# Edits to a nanobody against a clostridial DUF2325 protein

The target was a DUF2325 domain-containing protein from Clostridia.

Target sequence: MSIVIVGGHDRMSKDYIKVCKKYNCKAKVFTQMETGLRDKIGSPDAVILLTDVVSHKLVRTAKKEADKKNITIIRNHNSTVSSLETVLKNIVNN

Starting nanobody, numbered sequentially rather than by an antibody scheme: EVQLVESGGGLVQPGGSLTLSCAASGFTGILNQMAWYRQAPGKKRELVAGISLGGDARYMDSVKGRFTISRDNAKNSVYLQMNSLRAEDTAVYYCATTYSRGQDFIFVWGQGTLVTVSS

In silico complex, binder last:
């Protein structure tokens, strides 16, 4: 399963990727706006918005792109690694 | 609590057709994106098709032209019409959606329905 994570703490980006890999998920993490973001998001299986510590512009851009491409959007206000792990357990299921 | 219930799975011959249905219960709000996933034995669960609230659909490459996803927002239901079925389509098919709870969008799975394509 491929996942794009948008938002969260920039310092935790590697930790987000590591926990995704633990659940056999390939992850890209975007914690800041960047040139070509819409193309870099691609067509993942899901977009996870970590909204506690993210710019409004970044979240809105990612949500608009996911809606346009009909990609599942999960919104989680808690940006900790343990909260992301709980979300991942639910997505990948048993 | 929100529950998704799939139906319509079964045994079908190659080239045959099935319609999968999924209905949400325990929910009075708006469901967001709805989707069908599948998992064959020994394989990773993969997205088969997704549909937006507005009815725009996307499909994995191997099912394009054979499968059609649709939704009925009045019934909180999503459907998967599967035509020209092949042995490689054999899998457990899972309905999935997101719904709003407070400031979060919560992901929920159905229990799955088995589709077997075999002569």
């Amino acid at each position: 399963m491929s996942i794009v994570i948008v938002g969260g703490h920039d310092r935790m980006s590697k930790d987000y990727i590591k926990v995704c890999k633990k659940y056999n998920c390939k992850a890209k993490v975007f914690t800041q706006m960047e040139t070509g973001l819409r193309d870099k998001i691609g067509s993942p299986d899901a977009v996870i918005l970590l909204t506690d510590v993210v710019s409004h512009k970044l979240v809105r851009t990612a949500k608009k792109e996911a809606d346009k491409k009909n990609i599942t959007i999960i919104r989680n206000h808690n940006s900790t690694v343990s909260s992301l792990e709980t979300v991942l357990k639910n997505i990948v299921n048993n | 609590e929100v529950q998704l219930v799939e139906s319509g799975g079964g045994l079908v011959q190659p080239g045959g057709s099935l319609t999968l249905s999924c209905a949400a219960s325990g929910f009075t709000g708006i469901l967001n994106q709805m989707a069908w996933y599948r998992q064959a034995p020994g394989k990773k669960r993969e997205l088969v098709a997704g549909i937006s609230l507005g009815g725009d659909a996307r499909y994995m490459d191997s099912v394009k032209g054979r499968f059609t996803i649709s939704r009925d927002n009045a019934k909180n239901s999503v459907y998967l019409q599967m035509n020209s079925l092949r042995a490689e389509d054999t899998a457990v098919y899972y309905c999935a959606t997101t719904y709003s709870r407070g400031q979060d969008f919560i992901f929920v799975w159905g229990q799955g329905t088995l589709v077997t394509v075999s002569s």

All structures were models, and their effects on binding were computed, not measured.

## Trial 1: T98P

In the starting design, the first reference, CDR3 residue Thr98 only grazed target Thr72, Ile73 and Ile74. Proline here greatly reduced predicted binding. The variant could not be placed reliably on the target, perhaps because proline, which restricts the backbone and lacks an amide hydrogen, distorted the base of CDR3.

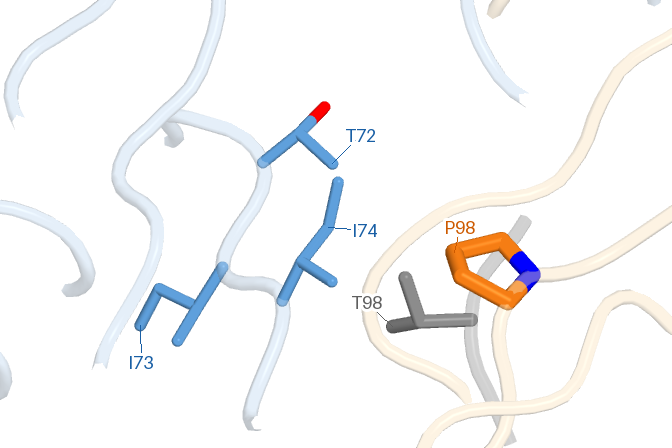
T98P beside target Thr72, Ile73 and Ile74, with the old side chain gray, the new one orange and target residues blue. Here and below, any dashes link polar atoms that lie close in one sampled model; only those that persist from model to model count as bonds in the text.

## Trial 2: R58K+F105R

In CDR2, Arg58 hydrogen-bonded to the backbone of target Pro44 and rested against Asn70. In CDR3, Phe105 lay across target Ile73, Ile74 and Arg75, pairing backbones with the last. The calculation strongly disfavored the combination and gave no trustworthy complex. A charged arginine may suit the isoleucine surface poorly, although neither edit was tested alone.

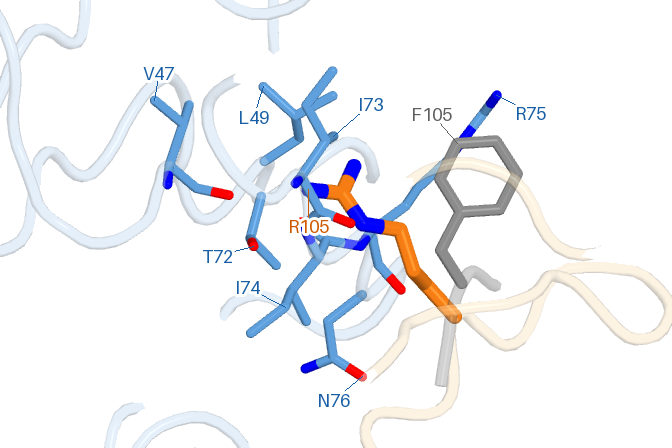
F105R laid onto the reference pose, near target Ile73, Ile74 and Arg75.

## Trial 3: D56L+T98Y

The backbone of CDR2 residue Asp56 hydrogen-bonded to target Asn70, while binder Thr98 skirted the target strand around Ile73. Predicted binding fell sharply, and no dependable pose emerged. Tyrosine may have crowded the base of CDR3, or leucine may have unsettled the CDR2 loop.

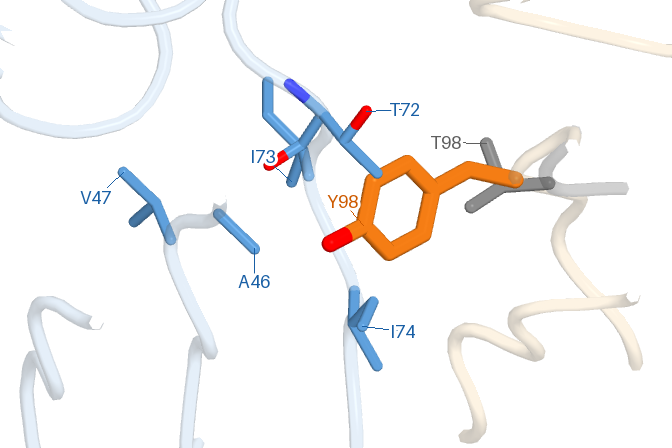
T98Y laid onto the reference pose, near target Thr72, Ile73 and Ile74.

## Trial 4: S52N

Ser52, in CDR2, made only marginal contact with target Asn70. Asparagine improved predicted binding, and this variant became the reference. Binder Asn52 sat against target Asn70 and hydrogen-bonded to it through its own backbone. The longer polar side chain probably helped CDR2 meet the target loop, though that bond did not persist in later models.

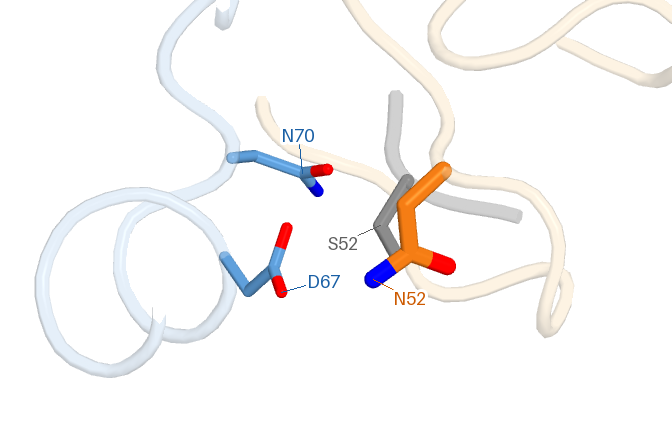
S52N beside target Asp67 and Asn70.

## Trial 5: G50P+R58K

Within CDR2, Gly50 scarcely reached target Asn70, while Arg58 leaned on it. The pair was strongly favored by the calculation, and both edits joined S52N in the reference.

Binder Pro50 now pressed against target Asn70 and bonded to it through its backbone, and binder Lys58 lay along target Lys69 and Asn70. The unedited Gln33, in CDR1, gained hydrogen bonds to target Asn70 and Thr72. Exchanging flexible glycine for rigid proline may have organized this polar patch, but the gain belonged to the pair.

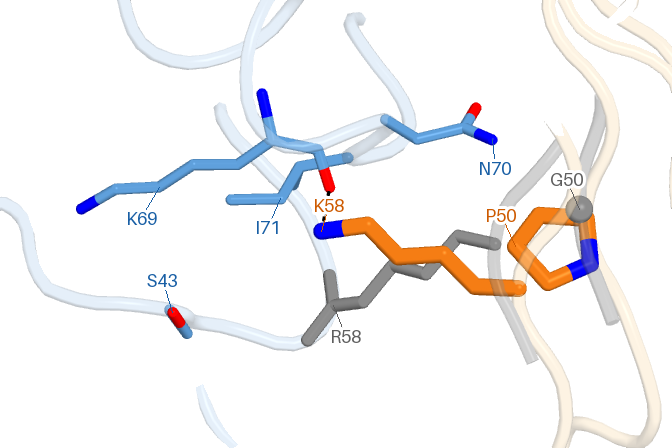
G50P+R58K near target Lys69, Asn70 and Ile71.

## Trial 6: Q33H+K58R

Binder Gln33 hydrogen-bonded to target Asn70 and Thr72, and binder Lys58 contacted target Lys69 and Asn70. Predicted binding was reduced, so the reference stood. Binder His33 touched target Asn70 without those bonds, while the restored Arg58 bonded to the target backbone at Lys69 and Asn70. A plausible reading is that histidine's ring could not reproduce the geometry of glutamine's flexible amide, and arginine did not compensate.

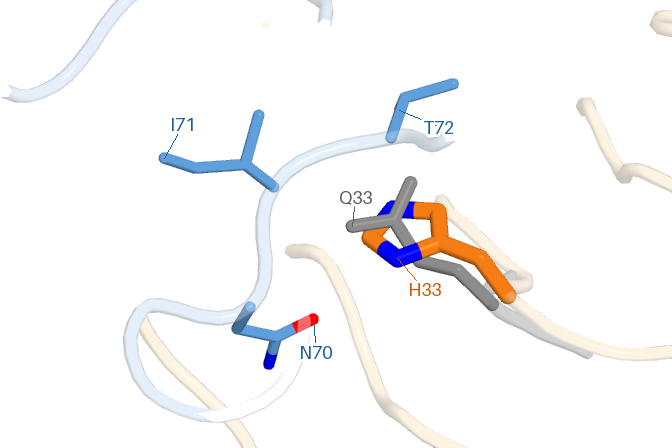
Q33H beside target Asn70, Ile71 and Thr72.

## Trial 7: N52T+F105Q

Binder Asn52 now only brushed target Asp67 and Asn70, whereas binder Phe105 covered target Lys63, Ile73, Ile74 and Arg75. These edits greatly reduced predicted binding.

Binder Thr52 stayed peripheral. Binder Gln105 still met target Arg75 and added a hydrogen bond to the Ile73 backbone, but the packing against Lys63 and the isoleucines was gone. Elsewhere in the binder, Gln33 and Asp104 lost contacts and Trp109 gained some. New polar bonds were probably a poor exchange for an aromatic face.

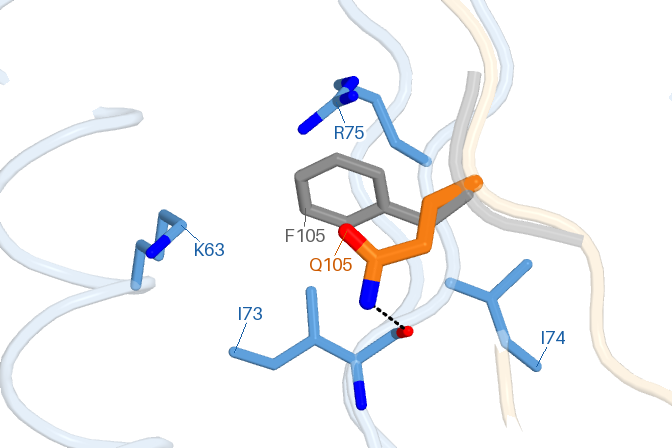
F105Q among target Lys63, Ile73, Ile74 and Arg75.

## Trial 8: T98K+F107L

In CDR3, Thr98 lightly touched target Thr72 and Ile73. Binder Phe107 nestled against target Thr72, Ile74 and Ile91, with its backbone bonded to Asn90. The variant was heavily disfavored by the calculation, and its placement was uncertain. A long charged side chain at the loop's base, a smaller hydrophobic one at 107, or both could have been responsible.

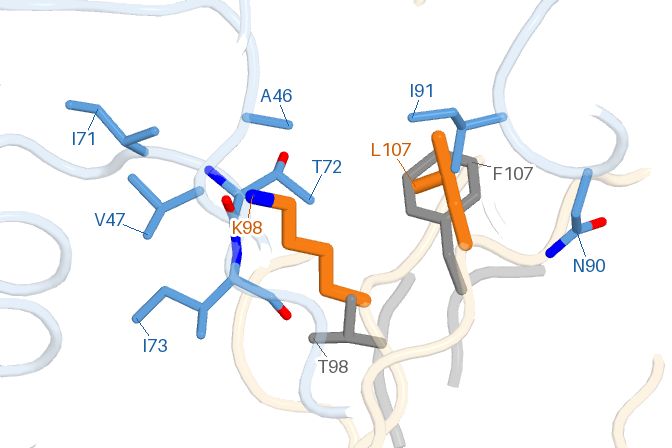
T98K+F107L laid onto the reference pose, near target Thr72, Ile73, Asn90 and Ile91.

## Trial 9: D104Y+F105Y

CDR3 residue Asp104 contacted target Arg75, Asn76 and His77, hydrogen-bonding to the histidine's backbone and side chain. Its neighbor Phe105 covered the adjoining target strand. With tyrosine at both positions, predicted binding dropped steeply and no reliable complex formed. Losing a small acidic group beside the target's arginine and histidine was a plausible cause, though not an isolated one.

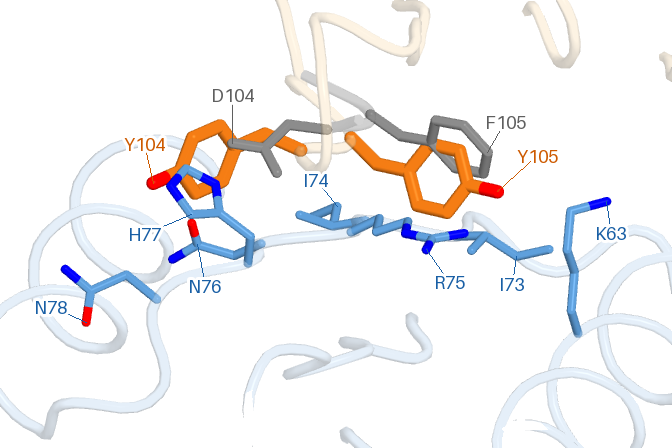
D104Y+F105Y laid onto the reference pose, near target Lys63 and Ile73 through Asn78.

## Trial 10: K58T+F105Y

Binder Lys58 lay against target Lys69 and Asn70, and binder Phe105 against target Lys63 and Ile73 through Arg75. Predicted binding was essentially unchanged, and the reference was kept. Tyr105 preserved the phenylalanine's contacts, while the binder's shorter Thr58 hardly reached target Asn70. Unless opposing effects cancelled, position 105 accepted another aromatic ring and the lysine contacts were dispensable. That pointed toward D104Y as the larger problem in the previous trial.

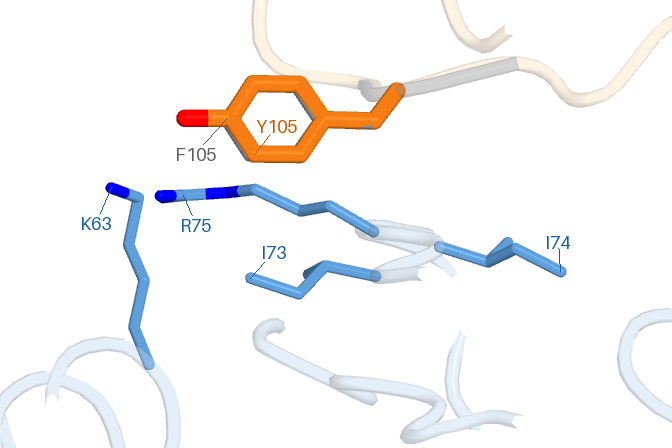
F105Y among target Lys63, Ile73, Ile74 and Arg75.

## Trial 11: A57T+F105W

Ala57, in CDR2, sat at the fringe of target Asn70, while binder Phe105 spanned target Lys63 and Ile73 through Arg75. The calculation favored this variant, which became the reference. Binder Thr57 remained marginal and Trp105 kept the same partners and backbone pairing, so the contacts alone did not explain the improvement. The larger indole may have covered the patch more fully, but threonine could also have contributed.

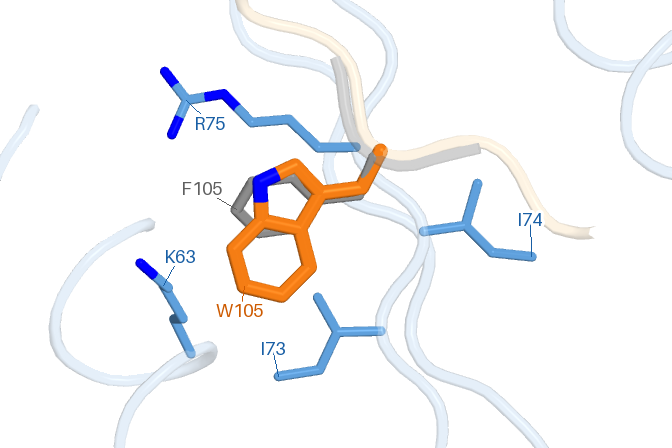
F105W among target Lys63, Ile73, Ile74 and Arg75.

## Trial 12: P50L

Binder Pro50 rested on target Asn70 and hydrogen-bonded to it through its backbone. Leucine reduced predicted binding. It kept the packing but lost the bond, and binder Gln33 shifted its hydrogen bonds from target Asn70 and Thr72 to the backbone of Ile71 and Ile73. A new bond from binder Asn52 to target Asn70 apparently did not compensate. This single edit suggested that proline mattered for local geometry as well as nonpolar contact.

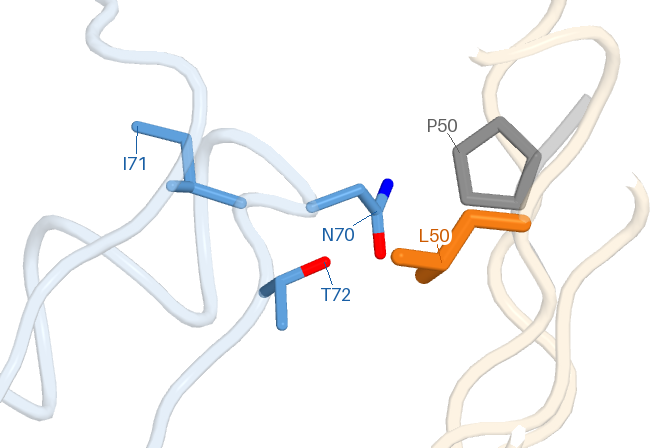
P50L beside target Asn70, Ile71 and Thr72.

## Trial 13: P50G+F107L

Binder Pro50 engaged target Asn70, and binder Phe107 bridged target Thr72, Ile74 and Ile91. A large reduction in predicted binding followed. Gly50 barely reached the target, and binder Gln33 switched partners as it had with P50L, supporting an organizing role for proline. Binder Leu107 lost target Thr72 but kept its other contacts, so reduced coverage may have added to the cost.

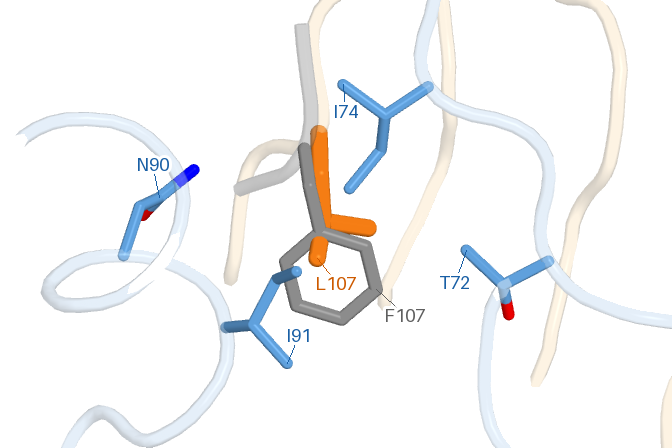
F107L among target Thr72, Ile74, Asn90 and Ile91.

## Trial 14: T98N+W105Y

Binder Thr98 grazed target Thr72 and Ile73, while binder Trp105 covered target Lys63 and Ile73 through Arg75. The calculation strongly disfavored the pair. Yet Tyr105 kept the tryptophan's partners, and binder Asn98 gained a hydrogen bond to the backbone of target Ile73, leaving the result unexplained by contacts. Threonine's branched shape may have supported CDR3, and the smaller ring may also have cost something.

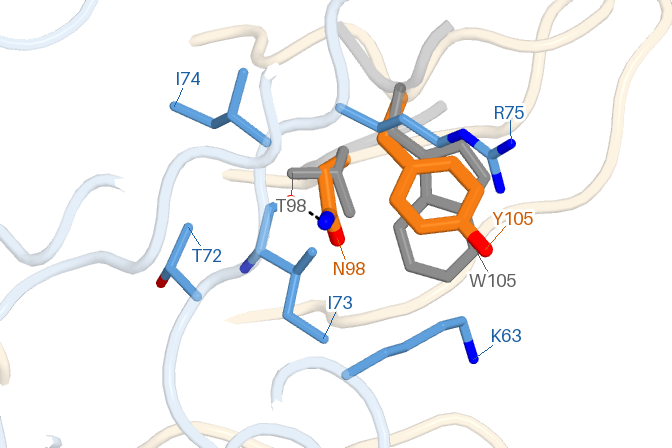
T98N+W105Y near target Lys63 and Thr72 through Arg75.

## Trial 15: T57H+D104L

Binder Thr57 had little contact with target Asn70, whereas binder Asp104 hydrogen-bonded to target His77 and touched Arg75 and Asn76. Predicted binding was much reduced, with no credible bound arrangement. Leucine's side chain cannot form aspartate's hydrogen bonds, which offered a likely reason, although histidine at 57 could not be excluded.

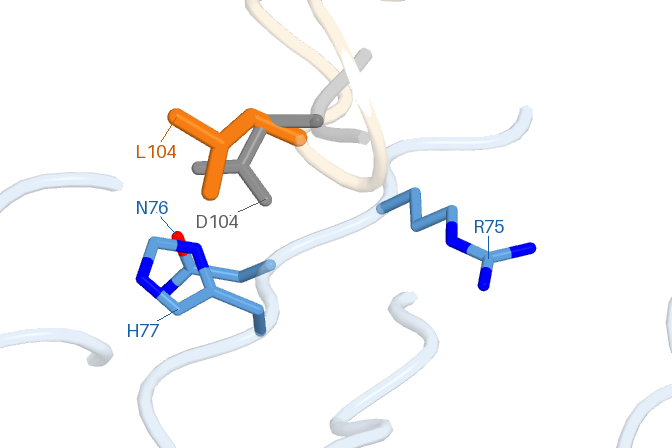
D104L laid onto the reference pose, beside target Arg75, Asn76 and His77.

## Trial 16: I51K+K58Q

In CDR2, Ile51 only skimmed target Asn70, while Lys58 contacted target Lys69 and Asn70 and now bonded to the Lys69 backbone. This combination was strongly disfavored by the calculation.

Binder Lys51 found no consistent partner, and Gln58 hardly met the target. Binder Gln33 and Pro50 lost bonds to target Asn70, and binder Asn52 traded packing for a hydrogen bond. Since position 58 had seemed tolerant in trial 10, placing a charge at the usually inward-facing position 51 may have disturbed CDR2.

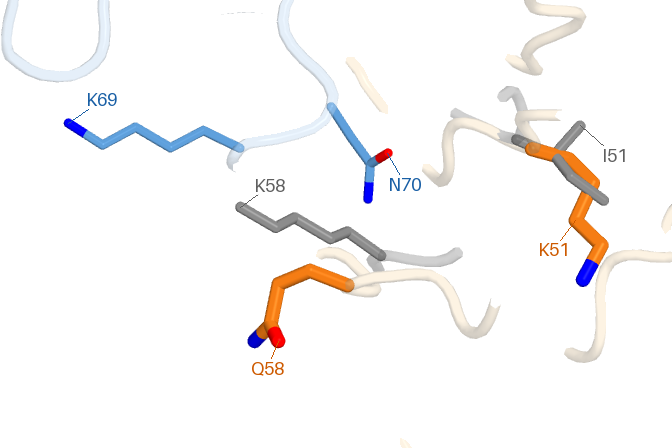
I51K+K58Q beside target Lys69 and Asn70.

## Trial 17: Q33L+K58D

Binder Gln33 bonded to target Asn70 and Thr72, and binder Lys58 to the backbone of target Lys69. The edits greatly reduced predicted binding and left the pose unresolved. Leucine removed the amide that served this polar patch, a likely cost, but the effect of reversing the charge at 58 could not be separated from it.

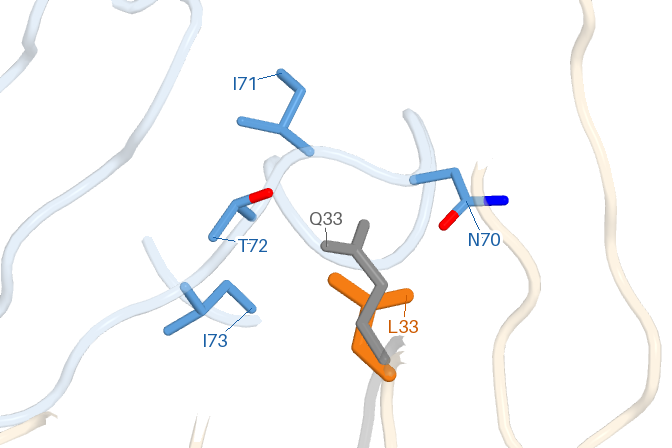
Q33L laid onto the reference pose, near target Asn70 through Ile73.

## The final design: G50P+S52N+A57T+R58K+F105W

The reference from trial 11 ranked highest overall, with a confidently modelled interface and greatly improved predicted binding relative to the start.

Final sequence: EVQLVESGGGLVQPGGSLTLSCAASGFTGILNQMAWYRQAPGKKRELVAPINLGGDTKYMDSVKGRFTISRDNAKNSVYLQMNSLRAEDTAVYYCATTYSRGQDWIFVWGQGTLVTVSS

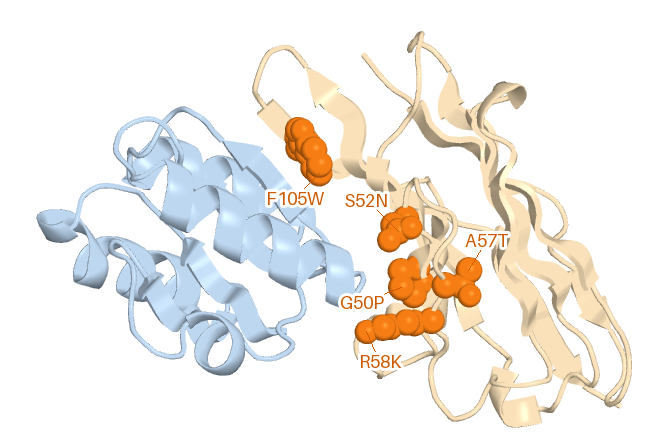
The final complex, with the target pale blue, the binder pale orange and side chains that differ from the start as orange spheres.

## What the predictions favored against this target

Along the target strand from Ile73 to Arg75, the predictions favored a CDR3 combining backbone hydrogen bonds, from Gln103 and residue 105, with aromatic cover. The best design had tryptophan at 105, and phenylalanine and tyrosine also appeared workable. Binder Phe107 covered target Ile74 and Ile91, framework Trp109 bonded to the backbone of target Asn90, and the binder's small, acidic Asp104 engaged target His77.

Around target Asn70, the calculation favored well-placed polar contacts: in the binder, a glutamine amide at 33, rigid proline at 50, asparagine at 52 and the backbone of Asp56. Binder Lys58 added contact with target Lys69 but seemed more replaceable.

The clearest binder edits to avoid, each disfavored alone, were T98P and P50L. Paired edits also argued, less directly, against replacing Gln33, Ile51, Thr98, Asp104 or Phe107, and against a non-aromatic residue at 105. An added hydrogen bond was not enough, since several variants gained one while their predicted binding fell.